# Fitting a nanobody to the helical face of a structural protein

The surface covered by this nanobody was a patch of helices and adjoining loops, with charged and nonpolar side chains side by side. It belonged to a target known simply as a structural protein.

Target sequence: MAKRKLSSWCKAVRIEMIKRDWGVEELAHAVKMSREYTSSVINGRVYSAPAVKIISDTLNIEETANSLNVE

Starting nanobody (VHH): QVQLQESGGGLVQPGGSLRLSCSASGSISNILSVGWYRQALGKQRELVANIYRSGYIYYIDSVKGRFTISRDNAKNMVYLQMNSLKPEDTAVYFCNALVIDRSRGGKLEDYWGQGTQVTVSS

The two are predicted to dock like this:
Amino acid sequence: MAKRKLSSWCKAVRIEMIKRDWGVEELAHAVKMSREYTSSVINGRVYSAPAVKIISDTLNIEETANSLNVE
Amino acid sequence: QVQLQESGGGLVQPGGSLRLSCSASGSISNILSVGWYRQALGKQRELVANIYRSGYIYYIDSVKGRFTISRDNAKNMVYLQMNSLKPEDTAVYFCNALVIDRSRGGKLEDYWGQGTQVTVSS
């Protein structure tokens, strides 16, 4: 796992994955995206508003920017 | 257990239109998304369009502006309106439902219809 600072959205994603006993593969399946792209989005390596929308809907969490560490 | 049945495929000239329908029955309360895939001869099955649980819609680039996916939850129907059809759209089209199995901690299962052939040829 990369040591970059995670947004609150990325942390919320991890919490929901733990609750479901999901790895990246399971989340990628649920959102119909590649495993590599999904990993990049949820770890803040890639910014993607469409991916954030889909993942947030799938996990029923609040939609926010996934890679912003500006604050 | 979800059963899916496609209809509406056929032979059409380039520039023509078809509307595919997919009916869903069985244990449909846990559907996370419904959508359409297609498989051309000698190719792998590819996603075409999907409606997620919230109503968010995804299309692959090659069909944007030409295809419209919709659903009617009261009738448990999903539709794919295909306009401006091209020979490249020739494929077997499959309805897909992605379901979460809450009895197994949220395991994911795909259900597929039998497919309906769409052929675009002069």

All structures and binding effects described here were computed, and none was measured. Residues are numbered sequentially along each chain rather than by an antibody scheme. Each trial altered the best design so far, called the template, and was compared with it.

## 1. p.Tyr52Phe and p.Asp110Arg

In the binder's CDR2 loop, Tyr52 lay against target Val31 and Ile54 and hydrogen-bonded to the Val31 backbone. In CDR3, Asp110 hydrogen-bonded to target His29. Together, p.Tyr52Phe and p.Asp110Arg were a large loss for predicted binding.

No reliable pose emerged. Removing a hydroxyl and reversing a charge could each have cost a hydrogen bond, but their effects could not be separated.

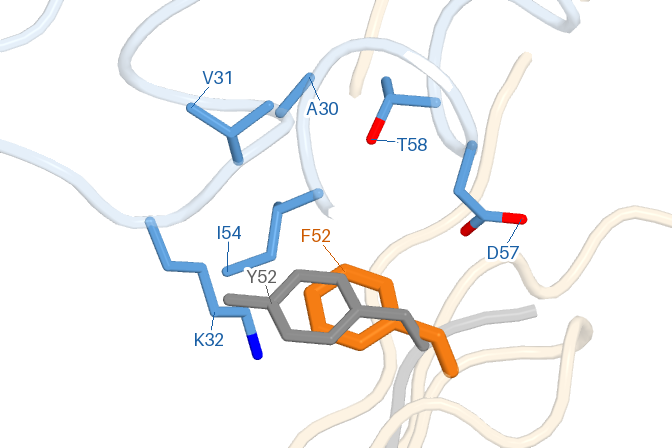
The p.Tyr52Phe change overlaid on the template's pose near target Val31 and Ile54, with the old side chain gray, the new one orange and target residues blue. The close-ups each come from a single predicted structure, whose polar contacts are dashed; the description keeps to bonds found in a majority of the models.

## 2. p.Leu98Lys

Binder Leu98, in CDR3, rested on target His29, Ala30 and Lys32. The computed consequence of p.Leu98Lys for complex formation was a loss.

The variant could not be placed with confidence. Lysine probably suited the site poorly because it replaced a nonpolar contact with a positive charge beside target Lys32.

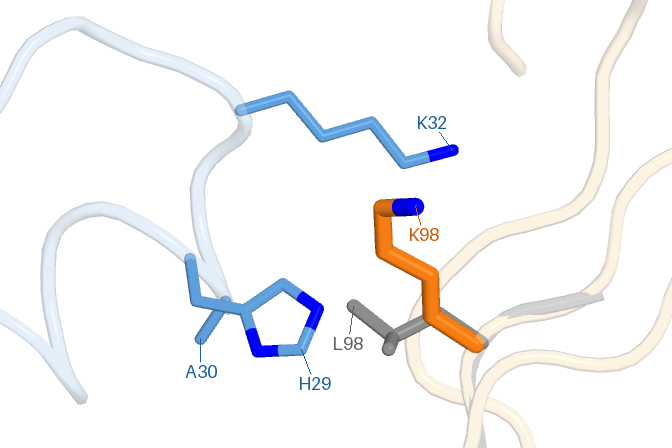
The p.Leu98Lys change overlaid on the template's pose, with target His29, Ala30 and Lys32.

## 3. p.Gly106Glu and p.Leu108Phe

Further along CDR3, the Gly106 backbone hydrogen-bonded to target Trp22, while Leu108 touched target Trp22, His29 and Ala30. As I read the prediction, p.Gly106Glu with p.Leu108Phe was a loss for binding.

The pose was too uncertain to assign contacts. The new charge, the bulkier ring or both may have been responsible.

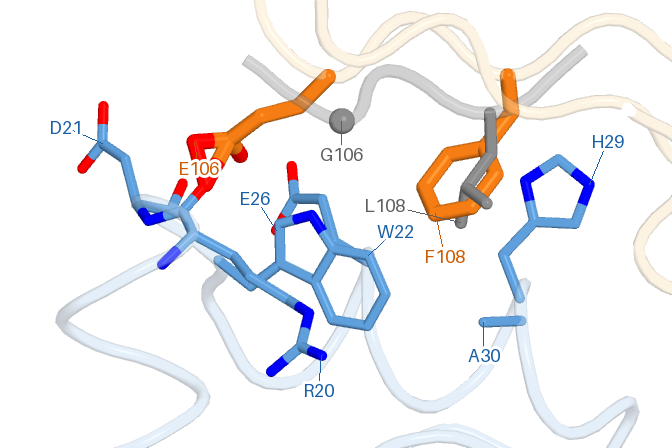
The p.Gly106Glu and p.Leu108Phe changes near target Arg20, Trp22, His29 and Ala30.

## 4. p.Gly106Tyr

Binder Gly106 had its backbone bond to target Trp22 but no side chain to offer. The short version for p.Gly106Tyr: better predicted binding, and a new template.

Tyr106 kept the bond and also leaned against target Arg20 and Trp22. Aromatic rings pair well with the flat groups of arginine and tryptophan, which likely explained the gain.

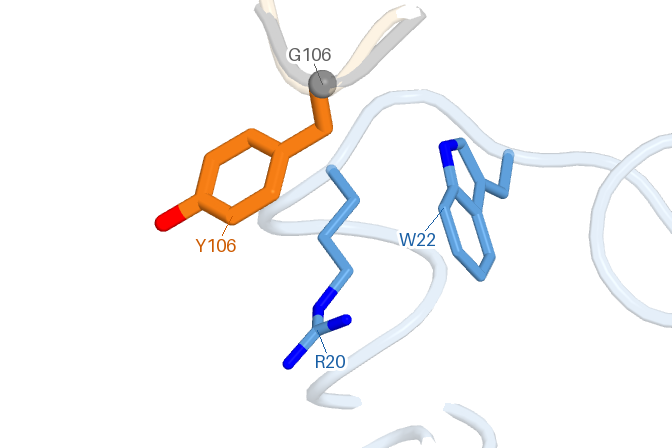
The p.Gly106Tyr change beside target Arg20 and Trp22.

## 5. p.Val34Ile

Binder Val34, in CDR1, had no consistent contact with the target. In the model, p.Val34Ile was binding-neutral, and the template kept valine.

Isoleucine made no lasting contact either, so its extra carbon presumably added nothing to the interface.

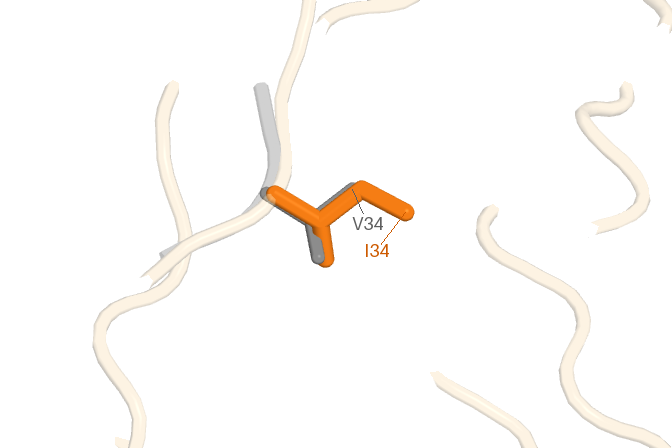
The p.Val34Ile change, with no target residue near enough to draw.

## 6. p.Asn96Asp and p.Leu108Tyr

In CDR3, Asn96 hydrogen-bonded to target Lys32, and Leu108 now touched target Glu26 as well as Trp22, His29 and Ala30. For complex formation, the predicted result of p.Asn96Asp with p.Leu108Tyr was a large loss.

There was no trustworthy pose to inspect. Tyrosine might have crowded the leucine site, but this trial alone could not assign the blame.

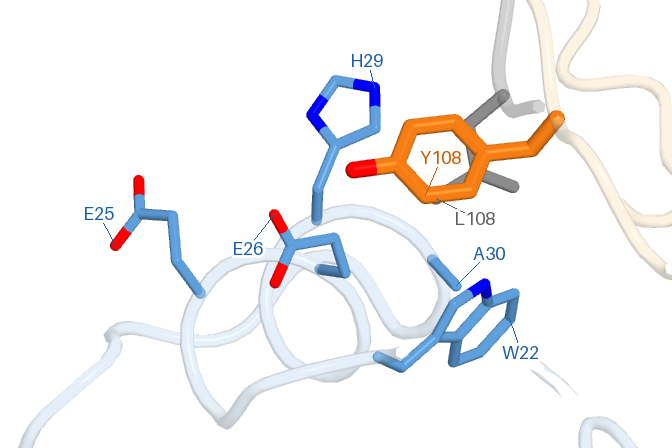
The p.Leu108Tyr change near target Trp22, Glu26, His29 and Ala30.

## 7. p.Leu108Glu

Binder Leu108, lying across target Trp22, Glu26, His29 and Ala30, was next changed alone. To my eye, p.Leu108Glu was a loss for modelled binding.

Glu108 kept those neighbours and added a hydrogen bond to His29, while binder Tyr56 reached target Pro50. The cost of partly burying a carboxylate near target Glu26 plausibly outweighed these additions.

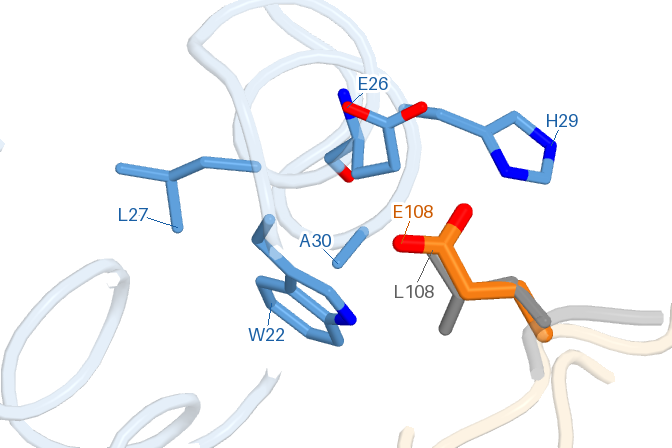
The p.Leu108Glu change among target Trp22, Glu26, His29 and Ala30.

## 8. p.Asn96Asp

Binder Asn96 met target Lys32 through a hydrogen bond. In short, p.Asn96Asp left expected binding about the same and was not retained.

Asp96 formed a salt bridge with Lys32, and binder Tyr56 again reached target Pro50. The attraction may only have repaid the cost of stripping water from the charges. This tolerance suggested that p.Leu108Tyr, alone or in combination, had driven the loss in trial 6.

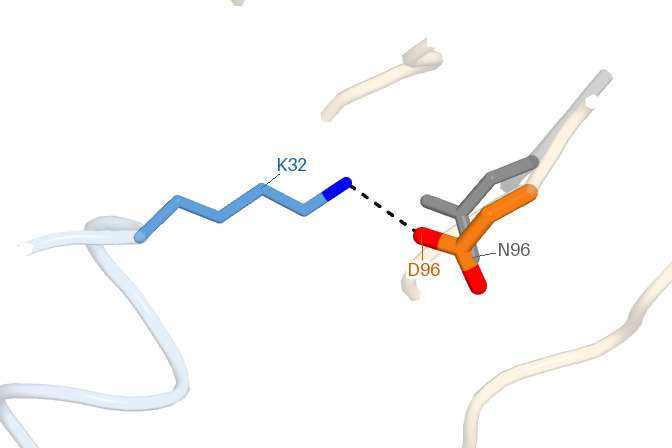
The p.Asn96Asp change beside target Lys32.

## 9. p.Asn30Gly

Binder Asn30, in CDR1, made no persistent contact with the target. The change p.Asn30Gly was a gain for predicted binding and entered the template.

Gly30 made none either, but binder Arg53 gained a salt bridge with target Asp57, and binder Tyr56 met target Pro50. Glycine's backbone freedom may have let the loops settle differently, although no contact at the changed site explained the result.

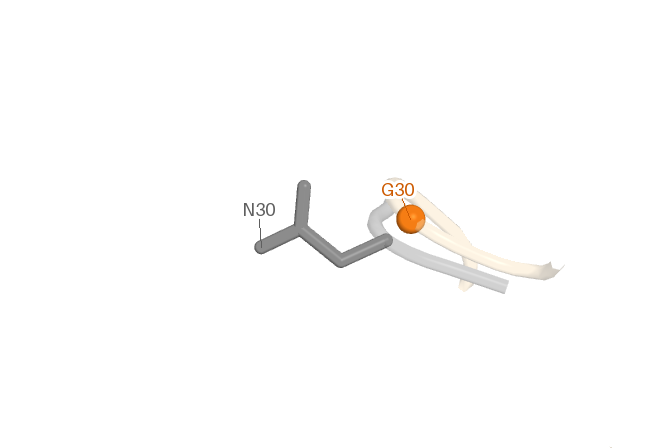
The p.Asn30Gly change, with no target residue within drawing range.

## 10. p.Asn50Tyr

Binder Asn50, in CDR2, lay against target Lys32 and hydrogen-bonded to it. The computed effect of p.Asn50Tyr on complex formation was a large loss.

Tyr50 still touched Lys32, but the lysine lost its hydrogen bonds to binder positions 33, 50 and 96. Binder Leu32 also left target Ala30, though binder Ser54 gained a backbone bond to target Asp57. The ring seemed too large for the polar cluster around the lysine.

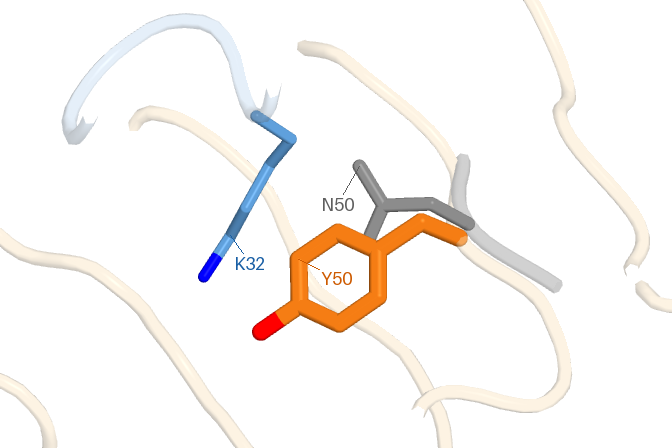
The p.Asn50Tyr change beside target Lys32.

## 11. p.Ser54Ile and p.Ser103Ala

Binder Ser54, in CDR2, touched target Asp57, whereas Ser103, in CDR3, had no regular partner on the target. As I saw it, p.Ser54Ile with p.Ser103Ala was a gain for predicted binding. Both were carried forward.

The new isoleucine spanned target Lys53, Ile54 and Asp57, while binder Ala103 stayed unengaged. Binder Arg53 settled against target Asp57 and binder Tyr56 against target Lys53, though binder Tyr106 lost its backbone bond to target Trp22. Broader CDR2 packing was a plausible cause, but neither change was tested alone.

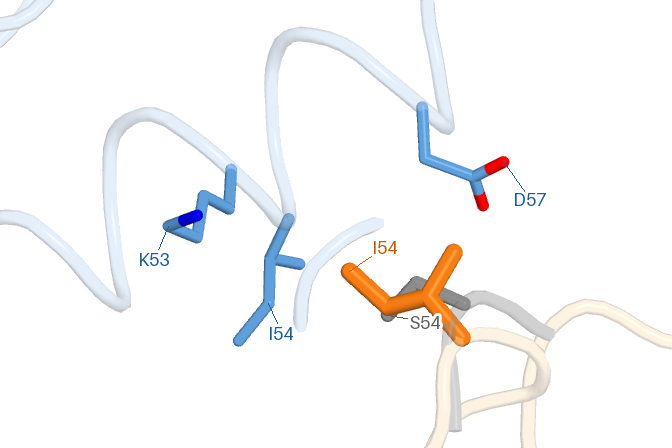
The p.Ser54Ile change with target Lys53, Ile54 and Asp57.

## 12. p.Tyr56Gln

Binder Tyr56, in CDR2, covered target Pro50, Lys53 and Ile54. The brief verdict on p.Tyr56Gln: likely no change in computed binding, so tyrosine stayed.

Gln56 touched only target Ile54, suggesting that the ring's other contacts contributed little.

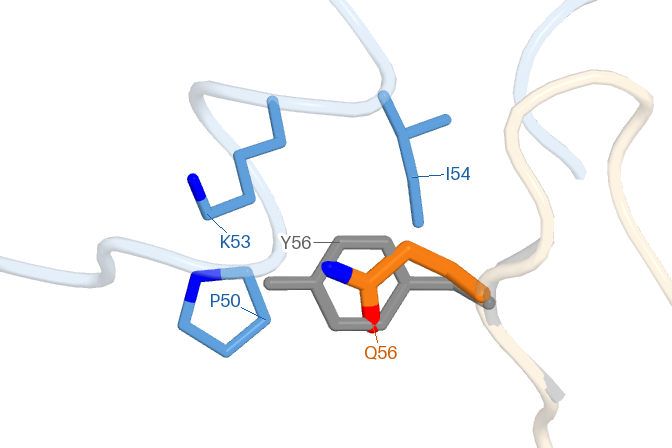
The p.Tyr56Gln change with target Pro50, Lys53 and Ile54.

## 13. p.Gly35Pro

Binder Gly35, in CDR1, only grazed target Lys32. The change p.Gly35Pro was a large loss for modelled binding.

Proline also just brushed the lysine, but binder Ser33 and Asn50 lost their hydrogen bonds to it, and Asn50 its packing too. A new salt bridge from binder Asp110 to Lys32 and a restored backbone bond from binder Tyr106 to target Trp22 did not compensate. Proline's rigid backbone probably distorted the site holding the lysine.

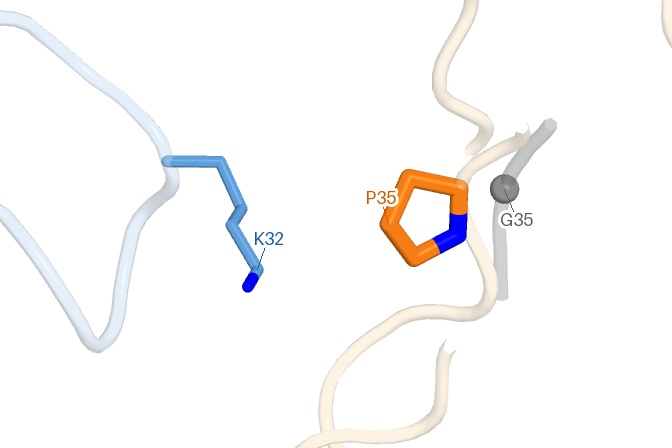
The p.Gly35Pro change near target Lys32.

## 14. p.Asn50Tyr

In the updated template, binder Asn50 still touched and hydrogen-bonded to target Lys32. The predicted consequence of p.Asn50Tyr for the complex was again a large loss.

This time Tyr50 bonded to the lysine's backbone while lying against the residue, and binder Tyr37 also bonded to Lys32. Yet the bonds from binder Ser33 and Asn96 vanished as before, suggesting that their particular arrangement mattered.

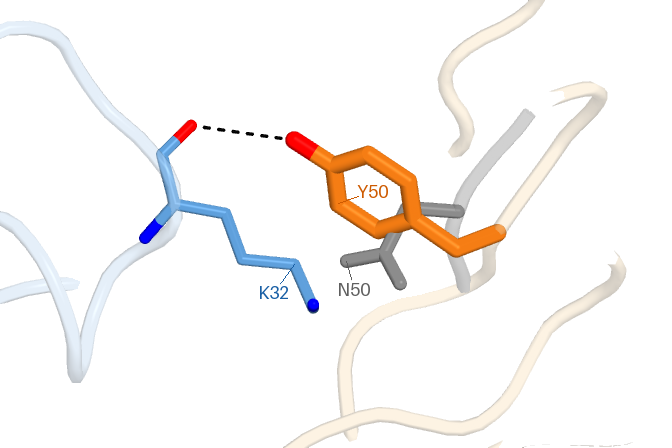
The p.Asn50Tyr change with target Lys32.

## 15. p.Asn50Glu

The same binder asparagine, a neutral partner of target Lys32, was then exchanged for an acid. By my reading, p.Asn50Glu was a large loss for expected binding.

No dependable pose was found. Glutamate offered a complementary charge but, like tyrosine, is longer than asparagine, so fit may have mattered more than attraction.

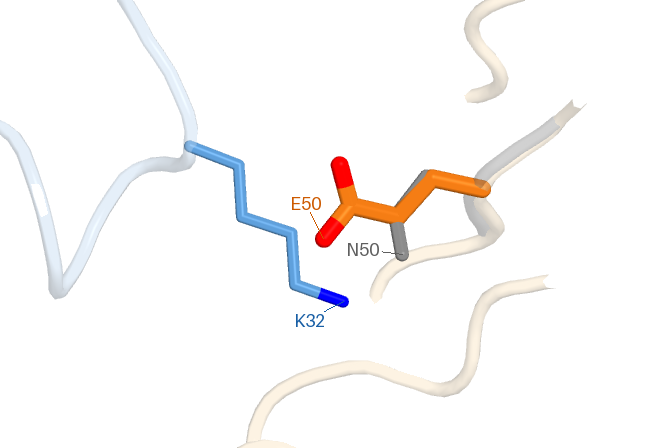
The p.Asn50Glu change overlaid on the template's pose beside target Lys32.

## 16. p.Ile54Thr

Binder Ile54 rested on target Lys53, Ile54 and Asp57. The short version for p.Ile54Thr: worse predicted binding.

Threonine reached only Asp57, and binder Arg53 no longer pressed against that residue. Like the earlier serine, it apparently offered too little nonpolar surface, which supported a role for isoleucine in trial 11.

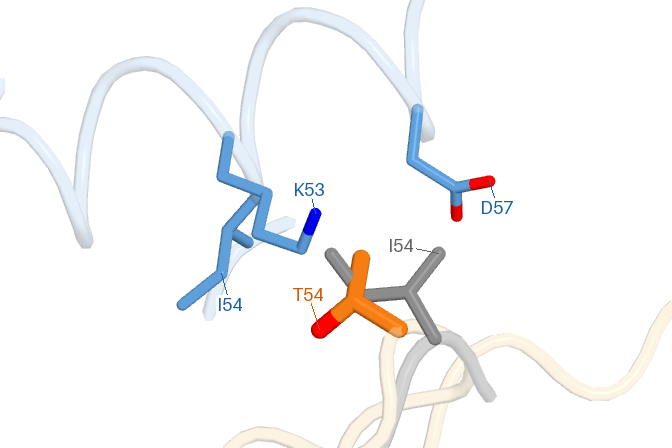
The p.Ile54Thr change with target Lys53, Ile54 and Asp57.

## 17. p.Tyr106Gly and p.Asp110Ser

In CDR3, Tyr106 lay against target Arg20 and Trp22, and Asp110 hydrogen-bonded to target His29. Together, p.Tyr106Gly and p.Asp110Ser were a large loss for computed binding.

Gly106 scarcely reached the ring's former partners, and Ser110 held no stable contact. Binder Leu98 also parted from target His29, and binder Ile100 from target Trp22. Trial 4 suggested that losing the ring contributed, while the share of p.Asp110Ser remained unknown.

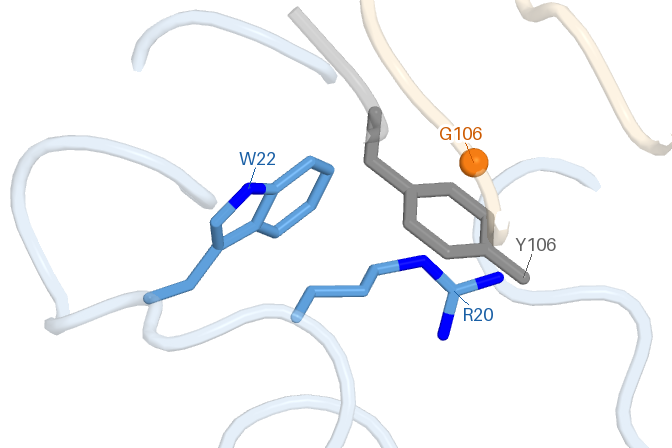
The p.Tyr106Gly change beside target Arg20 and Trp22.

## The resulting design

The best design was the template from trial 11, carrying p.Asn30Gly, p.Ser54Ile, p.Ser103Ala and p.Gly106Tyr. Its predicted binding was far better than at the start, and its interface was modelled with confidence.

Final sequence: QVQLQESGGGLVQPGGSLRLSCSASGSISGILSVGWYRQALGKQRELVANIYRIGYIYYIDSVKGRFTISRDNAKNMVYLQMNSLKPEDTAVYFCNALVIDRARGYKLEDYWGQGTQVTVSS

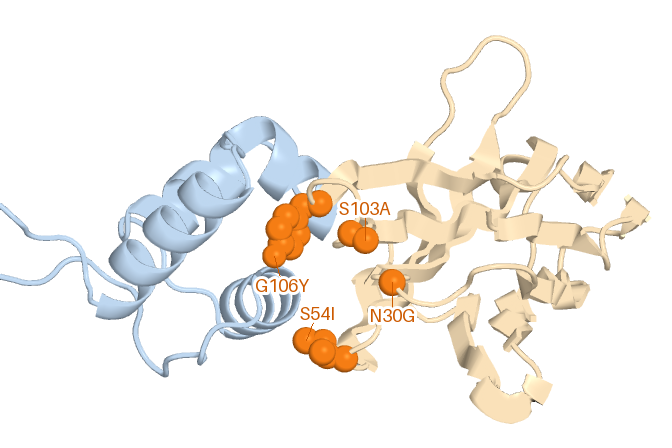
The whole final complex, with the target pale blue, the binder pale orange and side chains that differ from the start as orange spheres.

## What this target wanted from a binder

Around target Lys32, the predictions favored compact hydrogen-bonding partners: binder Ser33, Asn50 and Asn96, with Gly35 nearby. Aspartate was tolerated at position 96, whereas tyrosine or glutamate at 50 and proline at 35 were strongly disfavored.

Across target Arg20, Trp22, His29 and Ala30, they favored a CDR3 with an aromatic Tyr106 and aliphatic Leu98, Ile100 and Leu108. Lysine at 98 and glutamate at 108 were changes to avoid, as probably were aromatic rings at 108.

Along target Lys53, Ile54 and Asp57, they favored a nonpolar isoleucine at binder position 54, beside the salt-bridging Arg53, while position 56 accepted glutamine. Away from direct contact, glycine was preferred at binder position 30. Binder Tyr52 and Asp110 were altered only in paired changes, but those predictions favored keeping their respective hydrogen bonds to the target's Val31 backbone and His29.